Q: What surface of the target does the binder cover?

A: The target is a NifB/NifX family molybdenum-iron cluster-binding protein from Psychrobacter, possibly just one domain of it. The binder, a nanobody, covers a patch of loops and strands rich in lysines, with an exposed tryptophan and a few other hydrophobic side chains. All structures and outcomes here are computed rather than measured, with effects on binding inferred from how the modelled complexes score.

Q: Here are the sequences, each numbered sequentially with no antibody numbering scheme.

Target: MKIAITSQNKKHITAHAGKCRKFWLFDIVDNELVSKELIELPKEASIRASGQMPDELQGIDKFITSGMGDGMKRRLLSVNIDCEITEMVLVEDWLANHLN

Starting nanobody: QVQLVESGGGSVQAGGSLRLSCAASGVISGLDAMGWFRQAPGKQREFVAAIDLEGGGTYYADSVKGRFTITRDNAKNTMYLQMDSLKPEDTAVYYCNAYRVDRSNEVYDYWGQGTQVTVSS

In silico complex, binder last:
């Protein structure tokens, strides 16, 4: 399962999903973290600015943020991405609580 | 490689204000963000506020939102925490923090020595 988490400050799960340029991308298999990568979109690029999912975020199954607008939520659902809005917590803490 | 020096701590009455400063020096061009954590006696260190060094975005713990303001003076490589409407539960040692994410996607933290803030009722 591939999970993208909005993390503009690289440490917390951040809000403003449509404008965010920085994401932690996790690949989780059998409750084990297989890989993690910080994705930084080019300046002026964003999910909101693109007509399709940025190449860097292709193939994700789940999108996690501490805030997104209804338009962004509908867009993600239209491409079969599961969305979760959570509190602004440390990405490391969220990950520890969601892995065995 | 990165040195962080806090100042501005002290004692105030509830409802008062303090301004903390954190000056950064050393190899600072690679830092991603600066911020503040705090630790009260017998409690875990907790996040207070952070500011992105790219773009200047700010982030606050819910317990301080609306009362604390983080700012940065890029020319002085100094970060400030304006703390207003202080409450006794804000009593803690406040630590300046800076961090970067390296090419291996690991987060590296740098910490100051801490400055005491005491808020009496």
């Amino acid at each position: 399962m591939k999970i993208a988490i909005t993390s503009q400050n690289k440490k917390h799960i951040t809000a403003h999903a449509g404008k965010c340029r920085k994401f932690w991308l996790f690949d989780i298999v059998d409750n084990e973290l297989v890989s993690k990568e910080l994705i930084e979109l080019p300046k002026e690029a964003s999910i909101r600015a693109s007509g399709q999912m940025p190449d860097e975020l292709q193939g994700i199954d789940k999108f996690i943020t501490s805030g997104m607008g209804d338009g962004m939520k509908r867009r993600l659902l239209s491409v079969n991405i599961d969305c979760e809005i959570t509190e602004m917590v440390l990405v490391e803490d969220w990950l520890a609580n969601h892995l065995n | 490689q990165v040195q962080l020096v806090e100042s501005g701590g002290g004692s105030v009455q509830a409802g008062g204000s303090l301004r903390l400063s954190c000056a950064a020096s050393g190899v600072i061009s690679g830092l991603d963000a600066m911020g503040w954590f705090r630790q009260a006696p017998g409690k875990q260190r907790e996040f207070v506020a952070a500011i992105d060094l790219e773009g200047g975005g700010t982030y606050y713990a819910d317990s301080v939102k609306g009362r604390f303001t983080i700012t940065r003076d890029n020319a002085k490589n100094t970060m400030y925490l304006q703390m207003d409407s202080l409450k006794p539960e804000d009593t803690a040692v406040y630590y300046c923090n800076a961090y970067r994410v390296d090419r291996s996607n690991e987060v590296y933290d740098y910490w100051g020595q801490g400055t005491q803030v005491t808020v009496s009722s």

How do they meet?

A: In CDR3, the binder's Tyr99, Val101 and Asn105 lie along the target's Asn9, Lys10, Lys11, Trp24 and the strand from Lys36 to Leu38. Tyr59 in CDR2 and Phe47 in the framework share the target's Met88. The binder's Asp32, Glu54, Glu106 and Asp109 form salt bridges with basic target residues.

Q: The first candidate makes two changes in CDR3, R100Y and N105Y. How does it fare?

A: It outperforms the starting design in silico and becomes the parent sequence, the design that further changes build on. The binder's Asn105 touches the target's Trp24 and Glu37 and hydrogen-bonds to the backbone of Lys36 and Leu38. Tyr105 rests against all of these and has a backbone hydrogen bond with Lys36, so a broad ring plausibly covers this strand surface better. Position 100 has no steady contact before or after, though losing a positive charge could help against a basic patch. The credit cannot be divided.

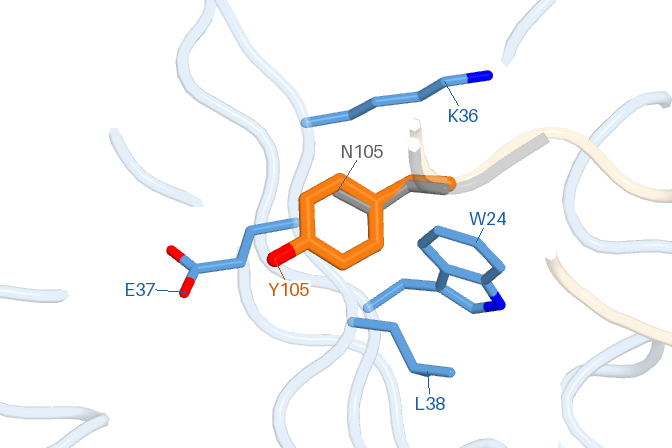
N105Y beside the target's Trp24, Lys36, Glu37 and Leu38, with the old side chain gray, the new one orange and target residues blue. Here and below, any dashes link polar atoms that lie close in one sampled model; a bond that most other predictions lack is treated as absent in the text.

Q: What about Y99R with D109Y, also in CDR3?

A: This is a far poorer predicted binder, and the parent sequence stays. The binder's Tyr99 hydrogen-bonds to the backbone of the target's Asn9 and leans on Lys11, while Asp109 forms a salt bridge with that lysine. The candidate has no reliable placement, so its new contacts are unknown. Adding a positive charge near Lys11 while removing its acidic partner is a likely problem.

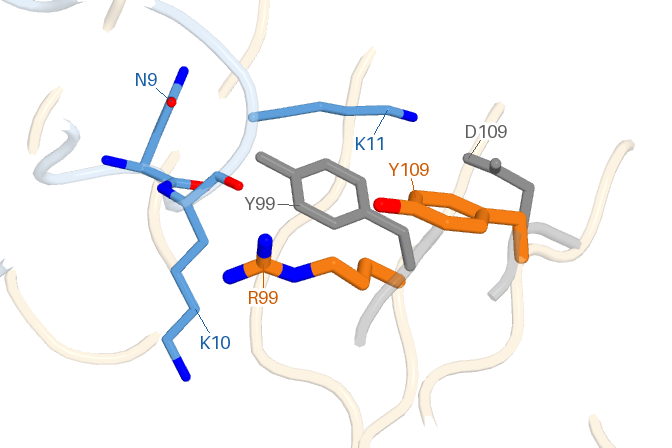
Y99R and D109Y laid onto the earlier design's pose, with the target's Asn9, Lys10 and Lys11.

Q: And G55D in CDR2 with V107I in CDR3?

A: Predicted affinity is higher, and both changes are carried forward. The binder's Gly55 has no lasting contact, whereas Asp55 hydrogen-bonds to the target's Gln8. Val107 only grazes the target's Lys10, Lys11 and Glu92, while the slightly larger Ile107 settles against Lys11. A lysine's hydrocarbon stem can suit such a greasy partner. Either new contact, or both, could account for the gain.

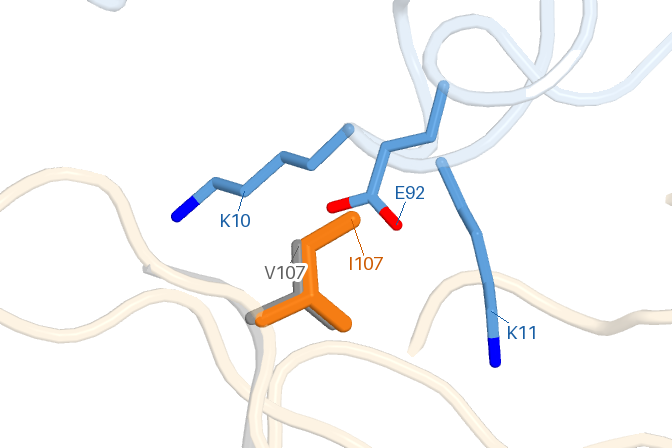
V107I with the target's Lys10, Lys11 and Glu92.

Q: Next come D32H in CDR1 and D55Y.

A: The pair underperforms badly in silico and is dropped. In the parent sequence, Asp32 lies against the target's Lys10 and forms a salt bridge with it, and Asp55 bonds to Gln8. The model cannot place the candidate with confidence. Trading two small acids for rings probably costs both polar contacts and charge complementarity, though the share of each change is unknown.

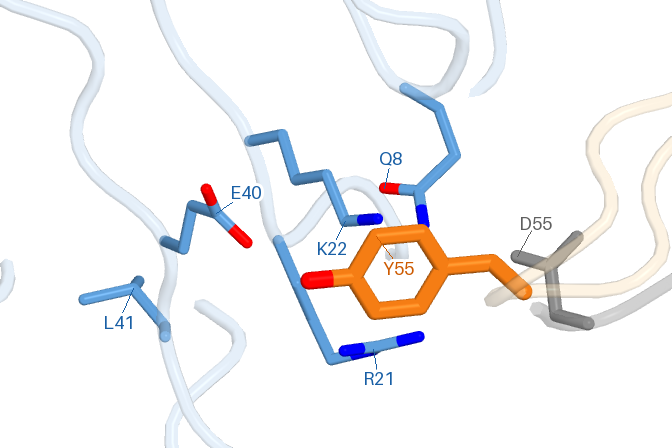
D55Y laid onto the earlier design's pose, with the target's Gln8, Arg21, Lys22, Glu40 and Leu41.

Q: What does D55F do alone?

A: It is far inferior by the score, so Asp55 stays. The binder's Phe55 gives up the hydrogen bond to the target's Gln8 and lies against Arg21 and Lys43 instead. Elsewhere, the binder's Val101 loses touch with the target's Leu38. An acid seems to suit these basic surroundings better than a bulky ring, which may also nudge the whole binder out of position.

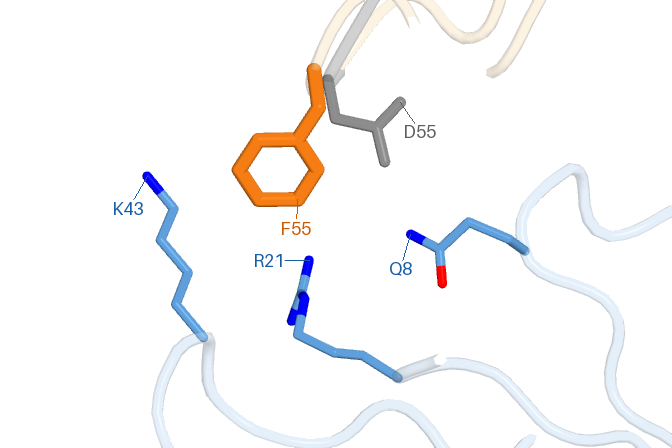
D55F with the target's Gln8, Arg21 and Lys43.

Q: How about Y99D and Y105F together?

A: This candidate is expected to be a much weaker binder and is set aside. No dependable complex emerges to compare with Tyr99 at the target's Asn9 and Lys11, or with Tyr105 across Trp24 and the neighbouring strand. Phenylalanine removes only a hydroxyl, while aspartate removes a ring and much of the reach. That makes Y99D the likelier cause, although the pair cannot prove it.

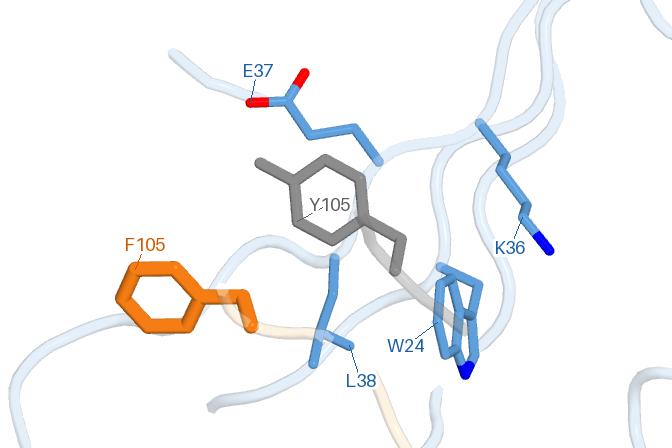
Y105F laid onto the earlier design's pose, with the target's Trp24, Lys36, Glu37 and Leu38.

Q: What happens with S104G in CDR3?

A: Predicted affinity is essentially unchanged, and the parent sequence keeps its serine. Both Ser104 and Gly104 merely brush the target's Lys36, so this side chain appears to contribute little.

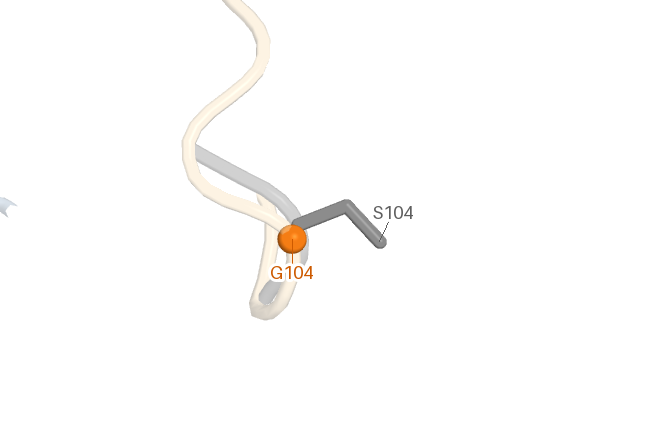
S104G, with no target residue close enough to be drawn.

Q: And Y99M?

A: By the score it is greatly inferior, and it is not kept. Its position on the target is uncertain. Methionine could offer a hydrophobic surface to the target's Lys11, but it has neither tyrosine's flat ring nor a hydroxyl for the backbone of Asn9. Since this is the only change, it suggests that hydrophobicity alone is not enough at binder position 99.

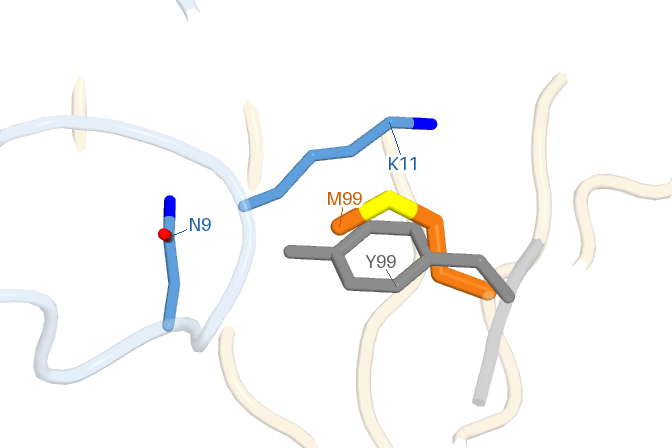
Y99M laid onto the earlier design's pose, with the target's Asn9 and Lys11.

Q: Suppose D55H is combined with Y105L.

A: The result is a much poorer predicted binder, leaving the parent sequence in place. The changes remove the acid that bonds to the target's Gln8 and the ring that spans Trp24 and Lys36 to Leu38. Histidine lacks the negative charge, and leucine offers less flat surface. With no trustworthy arrangement to inspect, either could be responsible.

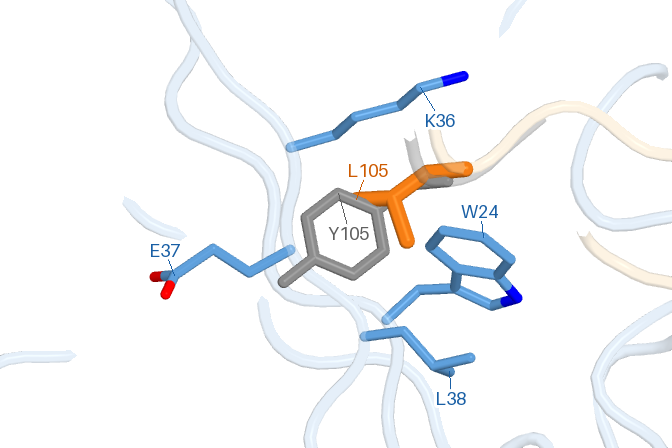
Y105L with the target's Trp24, Lys36, Glu37 and Leu38.

Q: What comes of Y108I in CDR3?

A: It is superior by the score and joins the parent sequence. Neither Tyr108 nor Ile108 makes a persistent contact with the target, so the contacts do not explain the gain. A beta-branched residue might favor a useful loop shape, but that is conjecture.

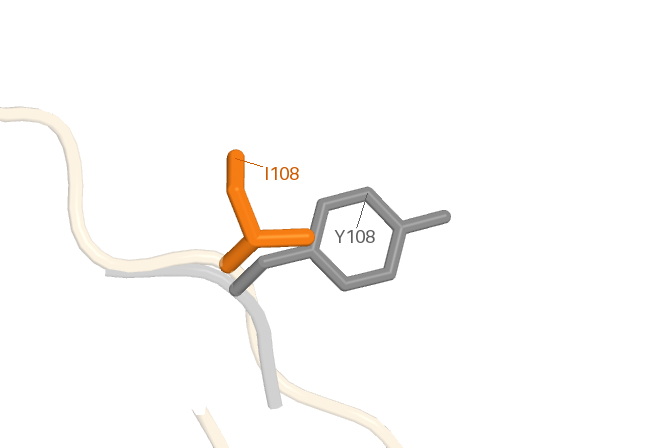
Y108I, with no target residue near enough to be shown.

Q: Now A33G in CDR1 is paired with S104G.

A: This candidate is expected to be a stronger binder, and both glycines are carried forward. Position 33 has no steady target contact either way, and position 104 still only skims Lys36. The differences lie elsewhere: the binder's Asp52 regains a contact with the target's Asn9 seen in the starting design, and Ile107 reaches Trp24. Against that, the binder's Asn97 loses a hydrogen bond to Lys11, and Asp109 comes near the like-charged Glu92 of the target. The loops may be reseating slightly. S104G alone made no real difference in an earlier parent sequence, which hints at A33G or the combination.

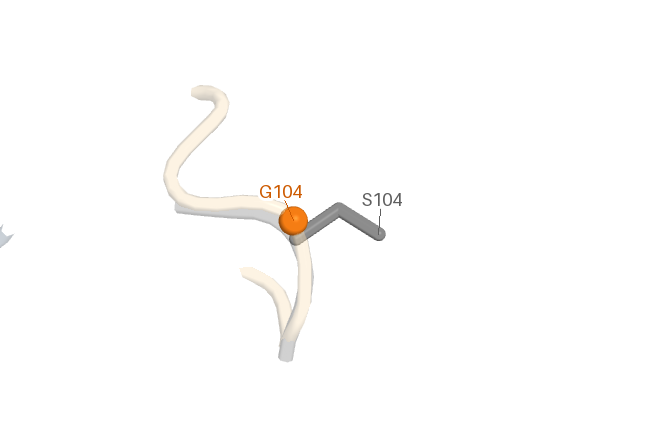
S104G, with no target residue within drawing distance.

Q: What about Y99R by itself?

A: Predicted affinity is far lower, so Tyr99 remains. The model finds no convincing way to dock the candidate. Arginine replaces the ring that meets the target's Asn9 and Lys11 with a flexible, positive side chain that Lys11 may repel. It does this damage even with the binder's Asp109 intact.

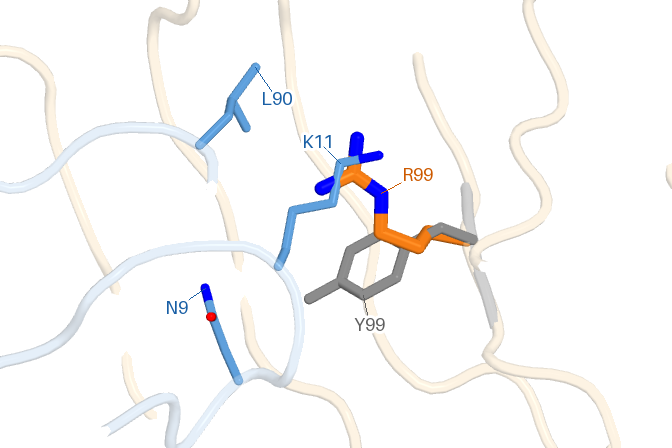
Y99R laid onto the earlier design's pose, with the target's Asn9, Lys11 and Leu90.

Q: And Y59L in CDR2 with Y99K?

A: In silico the pair underperforms by a wide margin and is discarded. The binder's Tyr59 normally lies across the target's Asn9, Thr14 and Met88, but the candidate's placement is too uncertain to show what leucine does. Lys99, like arginine and methionine, lacks tyrosine's ring and hydroxyl, which could be enough to explain the result.

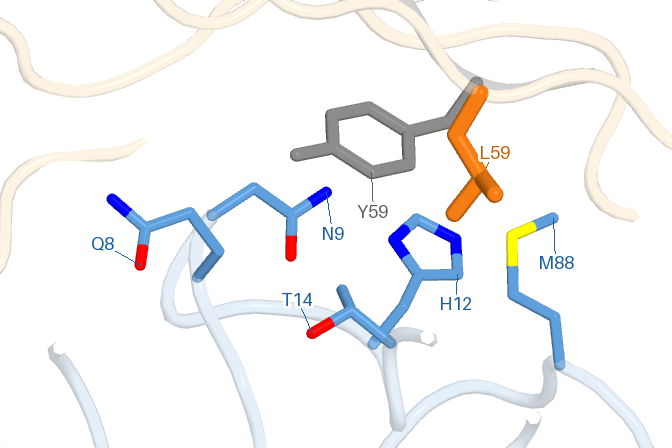
Y59L laid onto the earlier design's pose, with the target's Gln8, Asn9, His12, Thr14 and Met88.

Q: How do V101F and I107A fare in CDR3?

A: They give a far poorer predicted binder, and neither is retained. The binder's Val101 fits among the target's Lys10, Trp24 and Leu38, whereas Phe101 keeps Lys10 and Trp24 but loses Leu38. Ile107 rests on Trp24 and Glu92, while Ala107 is only marginally in touch with Lys11 and Glu92. The binder's Glu54 also ends up near the target's acidic Glu40. Enlarging one side chain apparently does not make up for shrinking the other.

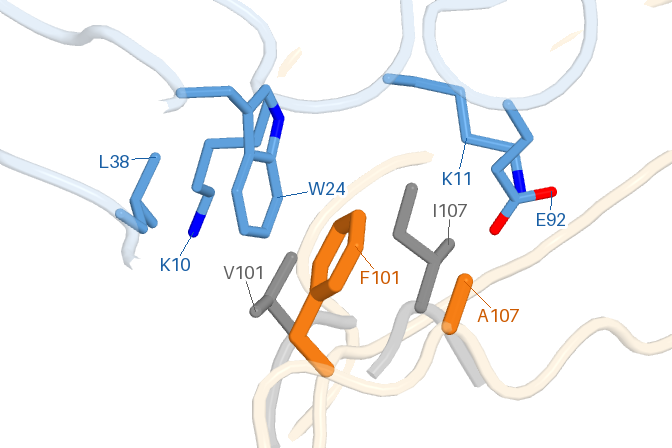
V101F and I107A with the target's Lys10, Lys11, Trp24, Leu38 and Glu92.

Q: What about V101I with D109E?

A: Predicted affinity is lower, and the parent sequence stands. Ile101 meets the same target residues as valine. Glu109, like aspartate, pairs with the target's Lys11 and sits near Glu92. Elsewhere, the binder's Asn97 recovers its hydrogen bond to Lys11, and Glu54 approaches the like charge of Glu40. These contacts do not clearly explain the decline, though the extra carbon at each position may disturb a close fit.

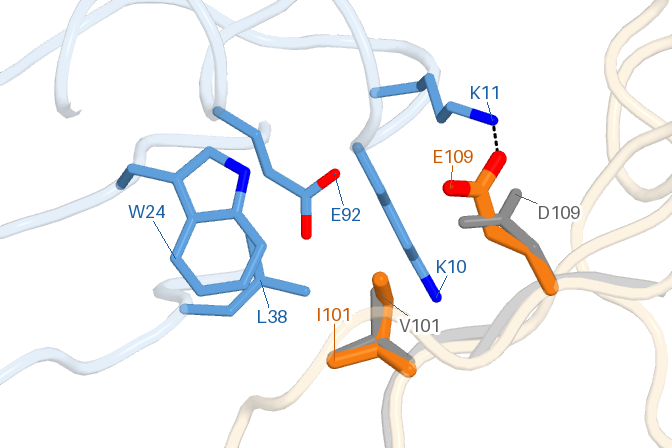
V101I and D109E with the target's Lys10, Lys11, Trp24, Leu38 and Glu92.

Q: And Y59W with E106K in CDR3?

A: This candidate is inferior by the score and is not adopted. The binder's Trp59 keeps tyrosine's partners and adds the target's Gln8, but Asp52 loses Asn9, while Asn97 bonds to Lys11. Glu106 forms a salt bridge with the target's Lys36, which Lys106 hardly reaches. The charge reversal is a plausible cause, though the larger ring may contribute.

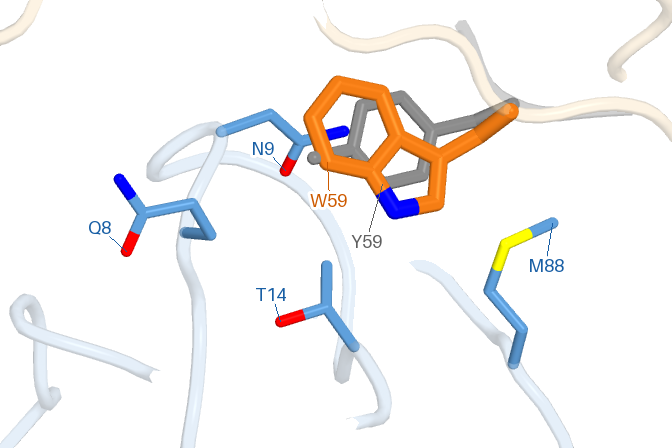
Y59W with the target's Gln8, Asn9, Thr14 and Met88.

Q: What does I107D do?

A: It is expected to be a far weaker binder, so isoleucine stays. The binder's Ile107 lies against the target's Trp24 and Glu92, and with aspartate the model yields no credible complex. Despite the nearby lysines, an acid here probably sacrifices hydrophobic contact with Trp24 and is repelled by Glu92.

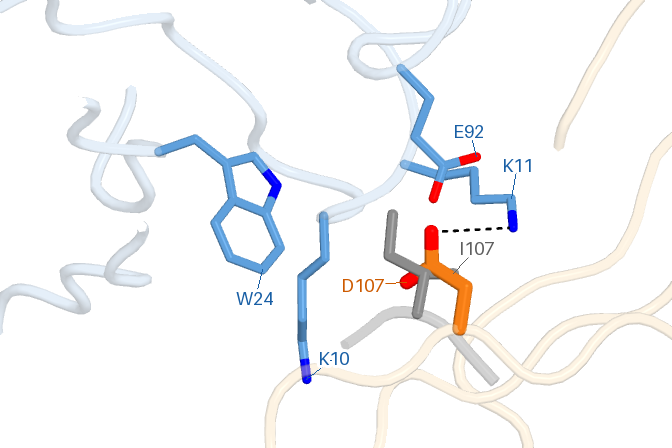
I107D laid onto the earlier design's pose, with the target's Lys10, Lys11, Trp24 and Glu92.

Q: And Y59L together with Y99N?

A: It underperforms heavily in silico and is left behind. The binder's Leu59 still meets the target's Asn9, Thr14 and Met88. Asn99 touches Lys11 but lacks the hydrogen bond to the Asn9 backbone. Other contacts shift too: the binder's Phe37 leaves Leu90, Asp55 leaves Gln8, Asp52 trades Asn9 for a salt bridge with Lys22, Glu54 nears Glu40, and Asn97 bonds to Lys11. Losing Tyr99 may unseat the binder, although Y59L is never tested alone.

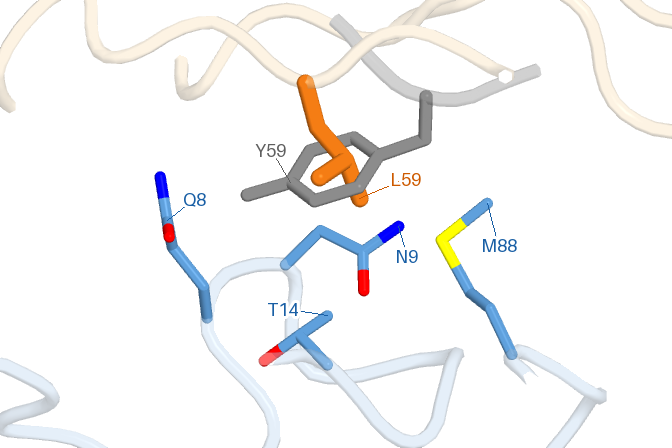
Y59L with the target's Gln8, Asn9, Thr14 and Met88.

Q: Which design is best overall?

A: The one carrying A33G, G55D, R100Y, S104G, N105Y, V107I and Y108I. It is a far better predicted binder than the starting design, and its interface is modelled with confidence.

Final nanobody: QVQLVESGGGSVQAGGSLRLSCAASGVISGLDGMGWFRQAPGKQREFVAAIDLEDGGTYYADSVKGRFTITRDNAKNTMYLQMDSLKPEDTAVYYCNAYYVDRGYEIIDYWGQGTQVTVSS

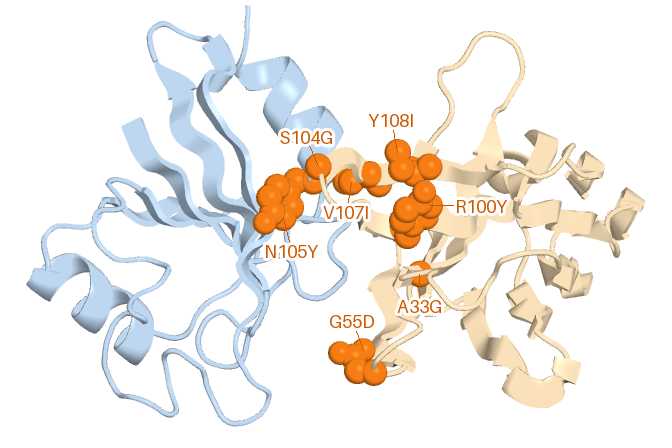
The whole final complex, with the target pale blue, the binder pale orange and side chains that differ from the start as orange spheres.

Q: What does this target want from a binder?

A: The predictions favor tyrosine at binder position 99, offering a hydrogen bond to the target's Asn9 backbone and a ring for Lys11. Every candidate replacing it fares far worse. Around the target's Trp24, they favor compact Val101, hydrophobic Ile107 and aromatic Tyr105. The binder's Tyr59, Phe47 and Phe37 cover the region of Met88 and Leu90.

The favored design also matches the target's polar residues with acids: Asp32 for Lys10, Glu54 for Arg21 and Lys22, Asp55 for Gln8, Glu106 for Lys36 and Asp109 for Lys11. Evidence for most individual positions comes from paired changes or contacts alone. Positions without direct contact, such as 108, can matter as well.

The predictions argue against a ring at 55, an acid at 107 and a positive charge at 99, and more tentatively against a positive charge at 106 or extra bulk at 101.